# Antibody Fv substitutions at the surface of a YhbY family protein

The target is a YhbY family RNA-binding protein from Erysipelotrichia, or possibly one domain of it.

Target sequence: MLSNKDRQELFALSNKLKIRYIIGKDNLSAKVFEMLDKALTANELIKVSINKHAEGEVEFFAKSISEKLGCFLIKIVGRTIVLYRQSPKRKVK

The site consists mostly of helices and neighboring loops, and it mixes charged and hydrophobic side chains. The binder is an antibody Fv, numbered sequentially along each chain rather than by an antibody convention.

Starting design: VH: QVQLVQSGAEVKETGESLNISCKVSGNNSTEHPISWVRQMPGNGLEWMGRIGFDYGVTNYRPSFQGHVTISADKSTSTAYLQWRSLKASDTAMYYCAREGVDQGKIKNILLGFDIWGQGTMVTVSS VL: EIVMTQSPLTLPVTPGAPASISCRSSQSLLLSNGNSYLDWYLQKPGQSPQLLIYLASNRFSGVPDRFSGSGSGTDFTLKISRVEAEDVGVYYCMQSLELYDFGQGTRLEIK

The predicted pose of the binder on its target:
């Protein structure tokens, strides 16, 4: 469980991220879930943007991804979702 | 306790419209998407589509796209399945089902369809 | 859409005997997080479906421990260690990775 302080710190760190994953016309396909799952394992903290070709509201995507992949929803900013999941592969931090 | 209560059985003729409902009760009743599932007489289960209460987003199985309309009213915690013009092949039992989440001590765990309505039998005569 | 194929379609079982139902998917249901997105449901005669197993192997609350799920990727099995009369009904697997698709069902019968 993440405290509000932890969430604020993770959001601040997310502003330094250069790489952004994109959900478009493929919506929440198996390929998209696999891509995001691998991204969370590799990076722990990621940004995901929902472009105009995706069907649905950002909040629905955020809820679906966090529940299916077992990750924390840190913040939604416009059509961008910030997600976090602790990973055994990233023991540096 | 969360319950899904569906509207009563319907006997209709081809060409008529129909709206059947699924009312969700209990705490946080609108936090979960509702799916509709069809079971034609003597046949198995077919997922038709889903809707979330907060944003009205609907996902349809392609074979049902354009044939039914799924909608929801957050203020009454009710999901709907609607036909503009019924066909005899629409005769079936229709279930609503909730996408469940086990609220674990660390994180939520997706459960599949953990709560089902009692079903609405729709009979369409030619 | 993911095609879900069950076997057998009808399964007669002597009371007290074990039962095994197979489910195969047309594509892998496994993500790199280790989960396989496969559920099992039972529809008893005259009743709504009920969830038995989620994520391939987890028993839903209240489901007796004689029910167990196993498998990963594309091949899954539901086992009942000792079939009881109340277990009669139609068993469905369902993939939950990419929206939802049910298998065609397996009717479990006593005798």
């Amino acid at each position: 469980m993440l405290s509000n302080k932890d969430r604020q710190e993770l959001f601040a760190l997310s502003n330094k991220l250069k790489i952004r994953y994109i959900i478009g016309k493929d919506n929440l396909s198996a390929k998209v879930f696999e891509m995001l799952d691998k991204a969370l394992t590799a990076n722990e903290l990621i940004k995901v943007s929902i472009n105009k070709h995706a069907e649905g509201e950002v909040e629905f995507f955020a809820k679906s991804i966090s529940e299916k992949l077992g990750c924390f929803l840190i913040k939604i900013v416009g059509r961008t979702i910030v997600l976090y999941r602790q990973s055994p592969k990233r023991k540096v931090k | 306790q969360v319950q899904l209560v569906q509207s009563g059985a319907e006997v209709k003729e081809t060409g008529e419209s129909l709206n059947i409902s699924c009312k969700v009760s209990g705490n946080n009743s609108t936090e979960h998407p509702i799916s509709w599932v069809r079971q034609m007489p003597g046949n198995g289960l077919e997922w038709m589509g889903r809707i979330g209460f907060d944003y009205g987003v609907t996902n349809y199985r392609p074979s049902f796209q354009g044939h039914v309309t799924i909608s929801a009213d957050k203020s009454t915690s009710t999901a709907y399945l609607q036909w503009r013009s019924l066909k005899a092949s629409d005769t079936a039992m229709y279930y609503c089902a909730r996408e469940g989440v086990d609220q674990g001590k660390i994180k939520n765990i997706l459960l599949g369809f953990d709560i089902w309505g009692q079903g609405t039998m729709v009979t369409v005569s030619s | 859409e993911i095609v879900m194929t069950q076997s057998p379609l009808t399964l007669p079982v002597t009371p007290g005997a074990p039962a095994s139902i197979s489910c195969r998917s047309s594509q892998s249901l496994l993500l790199s997080n280790g989960n396989s997105y496969l559920d099992w449901y039972l529809q008893k005669p005259g009743q709504s479906p009920q969830l038995l197993i989620y994520l391939a192997s987890n028993r839903f609350s209240g489901v007796p421990d004689r029910f167990s799920g196993s498998g990963s990727g594309t091949d899954f099995t539901l086992k009942i260690s000792r079939v009881e009369a109340e277990d009669v009904g139609v068993y469905y697997c369902m993939q939950s990775l990419e929206l939802y698709d049910f298998g065609q069902g397996t009717r479990l019968e006593i005798k």

Every structure and every effect on binding described here is predicted by computation, not measured.

In the starting model, heavy-chain CDR-H2 lies against target G56, E57, E59 and F60, and CDR-H3 reaches target E67. Light-chain CDR-L1 and CDR-L3 meet target S29, A30, F33, E34, D37 and K68. Each candidate is made from the incumbent, the best design so far, and compared with it.

## CDR-H2 and the light-chain loops

The first candidate combines heavy-chain Y55W and V101L with light-chain L97A. Y55 rests on target E57 and E59, V101 meets target E67, and L97 contacts target A30 while its backbone hydrogen-bonds to target K68. Binding is predicted to weaken greatly, and no reliable complex emerges. Crowding from the larger residues or lost packing from the smaller one could be responsible.

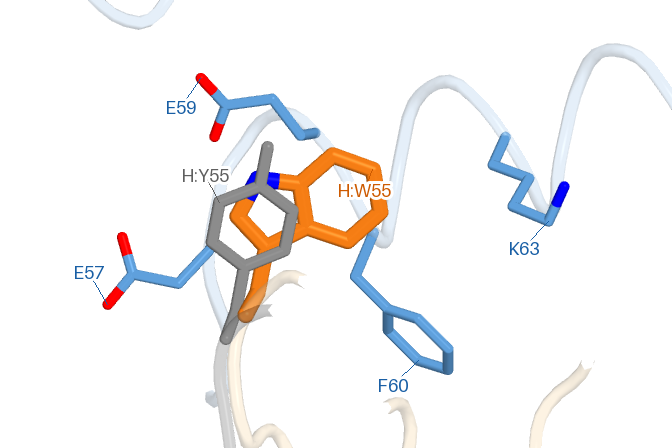
Heavy-chain Y55W overlaid on the incumbent's pose near target E57, E59, F60 and K63, with the old side chain gray, the new one orange and target residues blue. In every panel, a dashed line is a polar contact in that particular model; the text counts only contacts that most of the models share.

Heavy-chain Y55K, V57I and I106V come next. Y55 has the contacts just described, V57 lies on target G56 and F60, and I106 has no lasting partner. The candidate ranks far worse, and its placement is uncertain. Lysine might be expected to suit the target's glutamates, but this combination shows no such benefit.

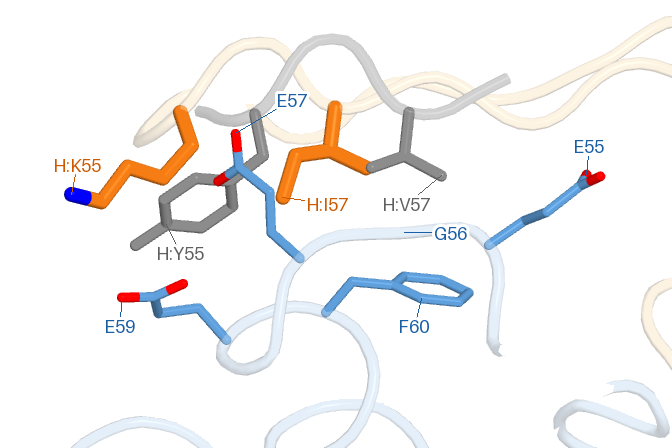
Heavy-chain Y55K and V57I near target E55, G56, E57, E59 and F60.

Heavy-chain Y55F alone removes the hydroxyl from the ring beside target E57 and E59. Predicted affinity is essentially unchanged, and the incumbent stays. Phenylalanine contacts target E59 and F60, suggesting that the hydroxyl is dispensable.

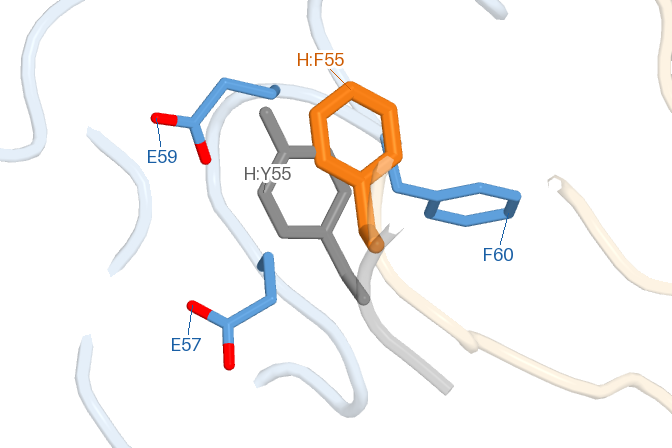
Heavy-chain Y55F near target E57, E59 and F60.

Heavy-chain R50A and V101H accompany light-chain E98Y. R50 lies against target F60 and V101 against target E67, while E98 contacts target S29 and hydrogen-bonds to the backbone of target A30. The calculation strongly disfavors this candidate and cannot place it with confidence. Three contacts change together, so the cause is unresolved.

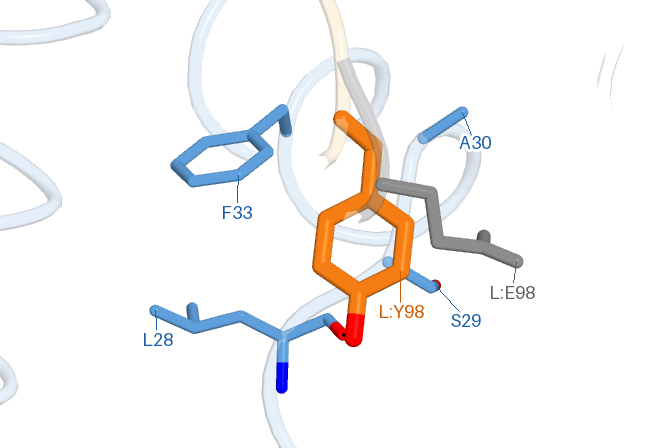
Light-chain E98Y near target L28, S29, A30 and F33.

Another candidate joins heavy-chain N59W to light-chain L30Y and L31V. N59 grazes target F60, L30 grazes target E34, and L31 sits firmly on target F33 and E34. The set is expected to reduce affinity sharply and gives no dependable binding geometry. The aromatic rings may lack room, or valine may be too short.

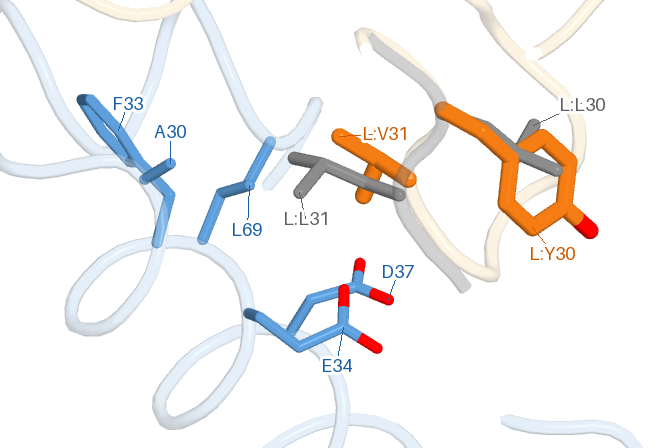
Light-chain L31V and L30Y overlaid on the incumbent's pose near target A30, F33, E34, D37 and L69.

Light-chain N33Y replaces an asparagine that lies against target D37 and hydrogen-bonds to it through the backbone. It ranks far worse, with no trustworthy model of the complex. A bulky ring probably fits poorly where the loop approaches the target so closely.

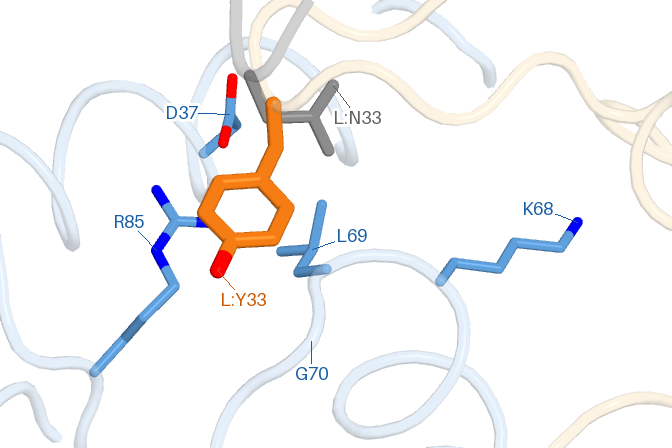
Light-chain N33Y near target D37, K68, L69, G70 and R85.

## CDR-H3 and neighboring contacts

Heavy-chain K107P changes a lysine that only brushes target G70. The substitution is predicted to strengthen binding greatly, and this candidate becomes the incumbent. Proline settles against target G70, C71 and F72. Light-chain L31 gains contact with target D37 and light-chain E98 with target A30, although light-chain S32 loses a backbone hydrogen bond to target E34. The compact, nonpolar ring likely suits this uncharged patch, and its restricted backbone may hold CDR-H3 in a suitable shape.

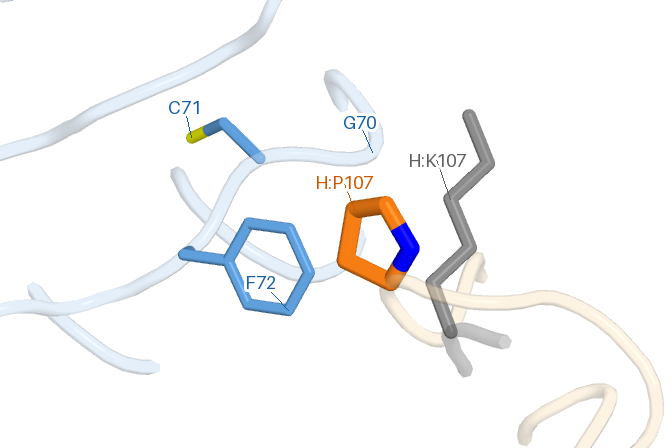
Heavy-chain K107P near target G70, C71 and F72.

Heavy-chain Y55F, I106K and L110I are then introduced together. In the incumbent, Y55 contacts target E57, E59 and F60, and I106 rests on target F72. L110 lies against target E67 and shares a backbone-to-backbone hydrogen bond with it. The candidate ranks better, and all three substitutions carry forward. F55 keeps target E59 and F60, K106 only skims target M1 and F72, and I110 retains its interactions while also reaching target K68. That added packing may explain the gain, but I110 is not tested alone.

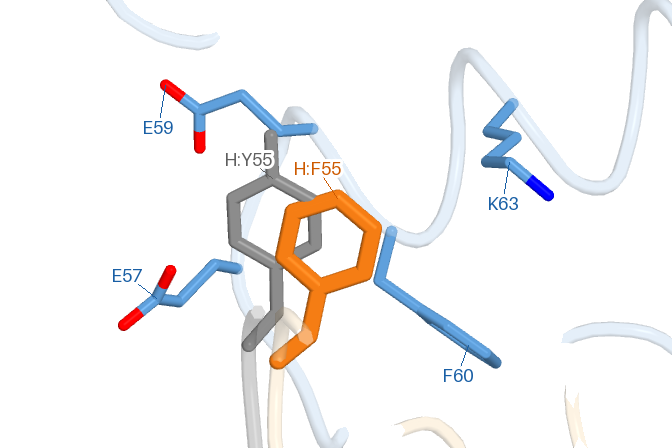
Heavy-chain Y55F near target E57, E59, F60 and K63.

The next candidate pairs heavy-chain F55Y and I110L with light-chain N33Q. F55 and I110 hold the contacts just described, and N33 now hydrogen-bonds to the backbone of target L69 as well as engaging target D37. Predicted binding is much weaker, and the Fv shifts on the target. Y55 moves to target L69, L110 moves to target F60 and K63, and Q33 has no stable partner. Heavy-chain V101 leaves target E67, and light-chain S32 loses bonds to target T41 and the D37 backbone. Both heavy-chain residues were accommodated earlier, so the longer glutamine is the likeliest cause.

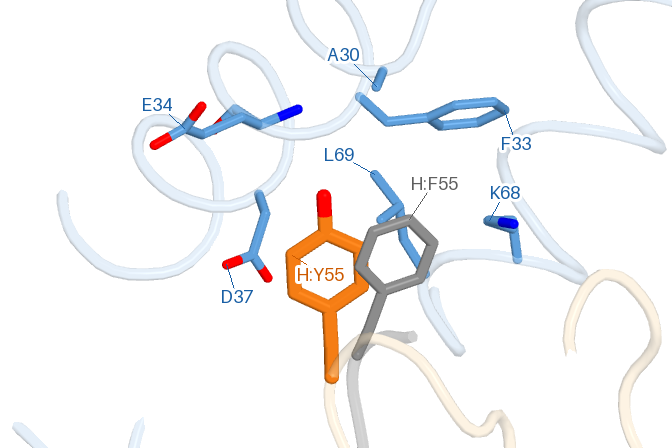
Heavy-chain F55Y, with the incumbent laid onto the candidate's pose, and target A30, F33, E34, D37, K68 and L69.

Heavy-chain I109V removes one carbon from a side chain resting on target G70. The calculation disfavors it heavily. Valine makes only glancing contact with target E67 and G70, and light-chain E98 loses its bond to the target A30 backbone. Glycine has no side chain to extend toward the binder, so isoleucine's reach probably matters.

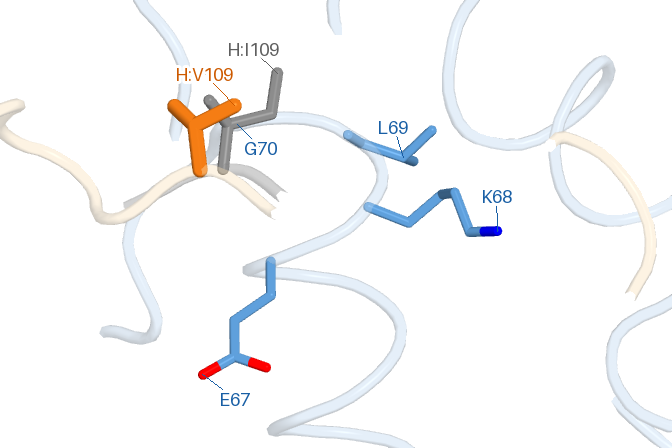
Heavy-chain I109V near target E67, K68, L69 and G70.

## Contacts across the heavy and light chains

Heavy-chain F55T puts a small polar residue in place of the ring on target E59 and F60. It is expected to reduce affinity. Threonine reaches only target F60. Heavy-chain V57 loses that same partner, and light-chain L97 and E98 lose packing against target A30 and S29, respectively. The ring's broad surface may help seat the whole Fv.

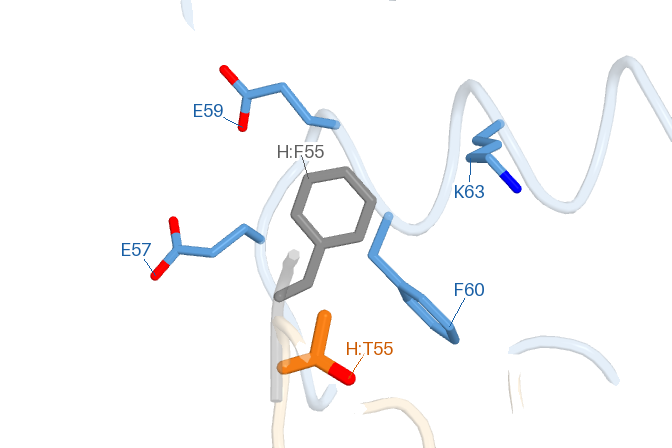
Heavy-chain F55T near target E57, E59, F60 and K63.

Heavy-chain P33A and N108S are combined with light-chain L97F. P33 lightly contacts target K63, N108 skims target S66, E67, G70 and C71, and L97 engages target A30 and K68. The candidate ranks about level with the incumbent and is not adopted. A33 has no persistent contact, S108 remains peripheral, and F97 keeps leucine's interactions while adding target E34. Heavy-chain D54 gains a salt bridge with target K63, but light-chain E98 loses its contact with target S29 and its bond to target A30. These gains and losses may cancel.

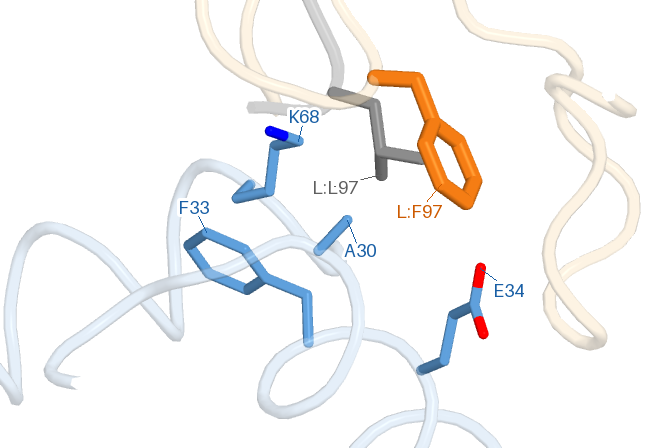
Light-chain L97F near target A30, F33, E34 and K68.

Light-chain Y37W replaces a tyrosine that lies along target K68 and hydrogen-bonds to its backbone. Binding is predicted to weaken markedly, with no well-defined complex. Tryptophan is larger and lacks the hydroxyl, so it probably cannot reproduce this pairing of packing and hydrogen bonding.

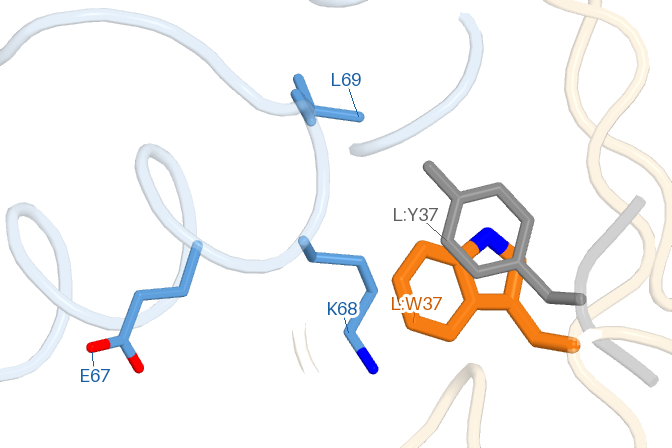
Light-chain Y37W near target E67, K68 and L69.

Heavy-chain F55I and I109V appear with light-chain L31F. The incumbent's residues contact, in turn, target E59 and F60, target G70, and target E34 and D37. This candidate ranks far worse and cannot be reliably positioned. I109V is strongly disfavored alone, so the effects of the other substitutions remain unclear.

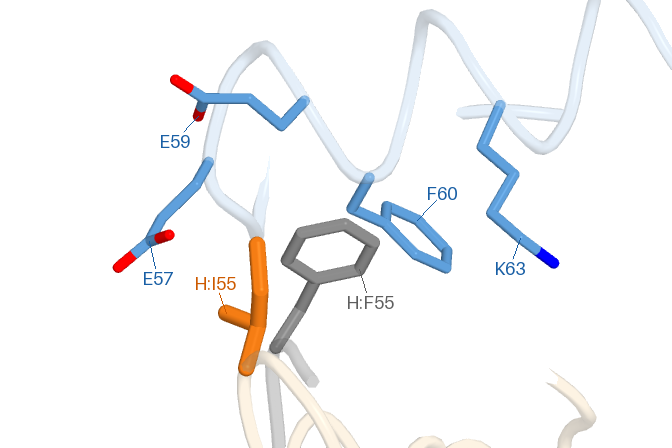
Heavy-chain F55I overlaid on the incumbent's pose near target E57, E59, F60 and K63.

Heavy-chain F55S and V57I are tested with light-chain S32G. F55 covers target E59 and F60, V57 meets target F60, and S32 forms a hydrogen-bond network with target D37 and T41. The calculation predicts a large loss of affinity. S55 keeps only target F60, while I57 adds target E55 and G56. G32 retains just its backbone bond to target D37, and light-chain E98 loses its contact with target S29 and its bond to target A30. Removing the ring and the serine hydroxyl plausibly outweighs isoleucine's added contacts.

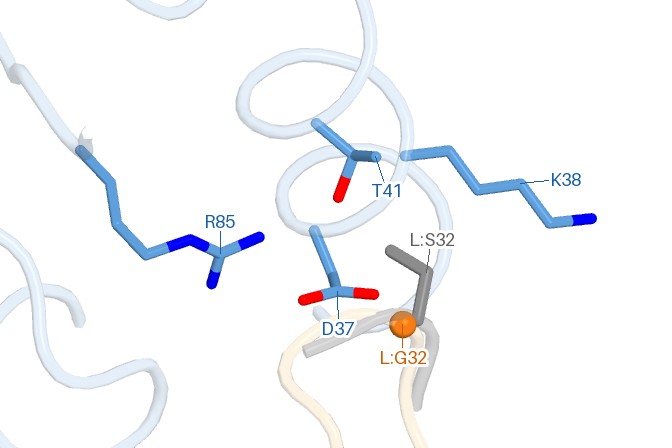
Light-chain S32G near target D37, K38, T41 and R85.

Heavy-chain I109L is joined by light-chain L31F and N33D. I109 rests on target G70, L31 on target E34 and D37, and N33 bonds to target D37 and L69. The combination is strongly disfavored, and its binding geometry is unresolved. Aspartate could be repelled by target D37 and cannot donate a side-chain hydrogen bond as asparagine does, though the other substitutions may contribute.

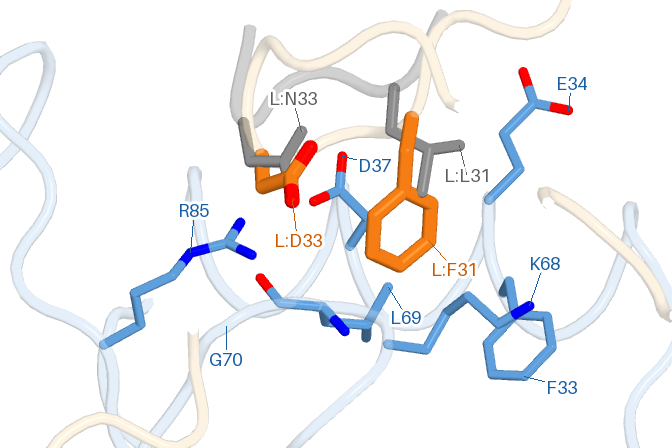
Light-chain L31F and N33D overlaid on the incumbent's pose near target F33, E34, D37, K68, L69, G70 and R85.

Heavy-chain N108D introduces a negative charge at a position that skims target S66, E67, G70 and C71. Predicted affinity stays about the same, and the incumbent remains. Aspartate makes the same light contacts, probably too loose for the charge of target E67 to matter much.

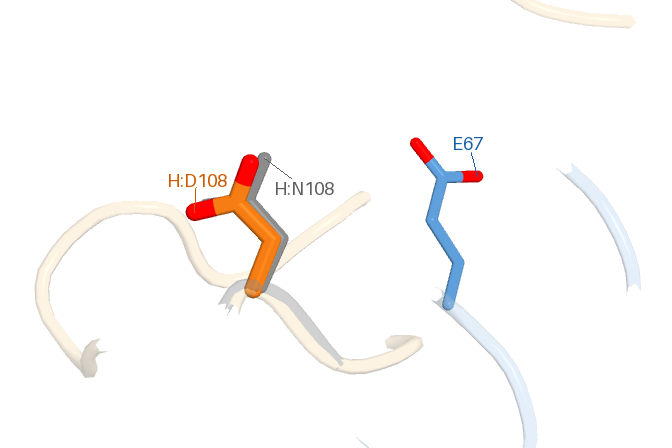
Heavy-chain N108D near target E67.

Heavy-chain F55Y alone restores the hydroxyl to the ring on target E59 and F60. The ranking is effectively unchanged, and phenylalanine is retained. Tyrosine also reaches target E57, without an evident advantage. This suggests that the earlier gain from Y55F, I106K and L110I arises from one or both CDR-H3 substitutions.

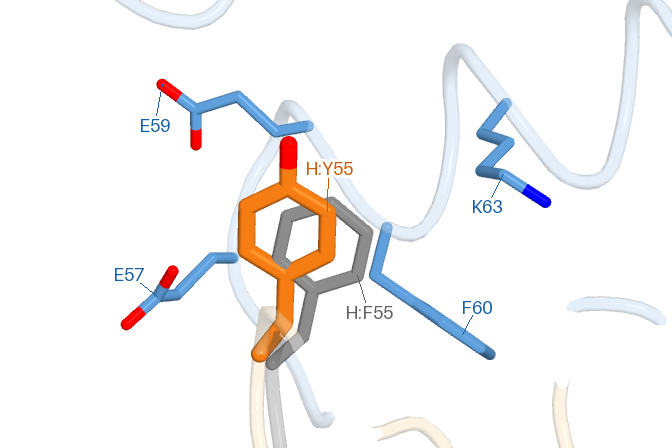
Heavy-chain F55Y near target E57, E59, F60 and K63.

## The interface as a whole

The best design carries heavy-chain Y55F, I106K, K107P and L110I, with the light chain unchanged. It ranks far better than the starting design, and its interface is predicted with confidence.

Final design: VH: QVQLVQSGAEVKETGESLNISCKVSGNNSTEHPISWVRQMPGNGLEWMGRIGFDFGVTNYRPSFQGHVTISADKSTSTAYLQWRSLKASDTAMYYCAREGVDQGKKPNIILGFDIWGQGTMVTVSS VL: EIVMTQSPLTLPVTPGAPASISCRSSQSLLLSNGNSYLDWYLQKPGQSPQLLIYLASNRFSGVPDRFSGSGSGTDFTLKISRVEAEDVGVYYCMQSLELYDFGQGTRLEIK

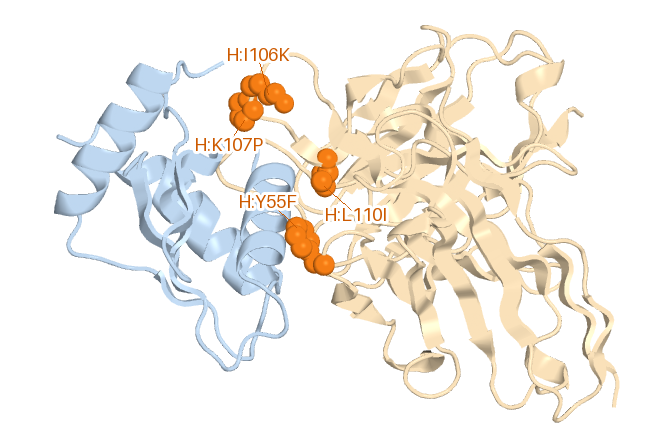
The final complex, with the target pale blue, the binder pale orange and side chains that differ from the start shown as orange spheres.

The predictions favor close, nonpolar packing from CDR-H3. Heavy-chain P107 covers target G70, C71 and F72, I109 reaches target G70, and I110 meets target E67 and K68 with a backbone hydrogen bond to E67. Heavy-chain position 55 is best served by phenylalanine or tyrosine against target E59 and F60, while heavy-chain position 108 tolerates small polar residues.

On the light chain, the predictions favor keeping the existing hydrogen bonds. These call for small polar S32 and N33 around target D37, T41 and L69, and for Y37 at the backbone of target K68. The backbones of light-chain S96 and L97 also bond to target K68, and light-chain E98 bonds to the backbone of target A30.

The clearest changes to avoid, by the calculation, are shortening heavy-chain I109, replacing the ring at heavy-chain position 55 with a small polar residue, and enlarging light-chain N33 or Y37. Removing the hydroxyl of light-chain S32 or placing a negative charge beside target D37 also looks unfavorable, although that evidence comes only from combined substitutions.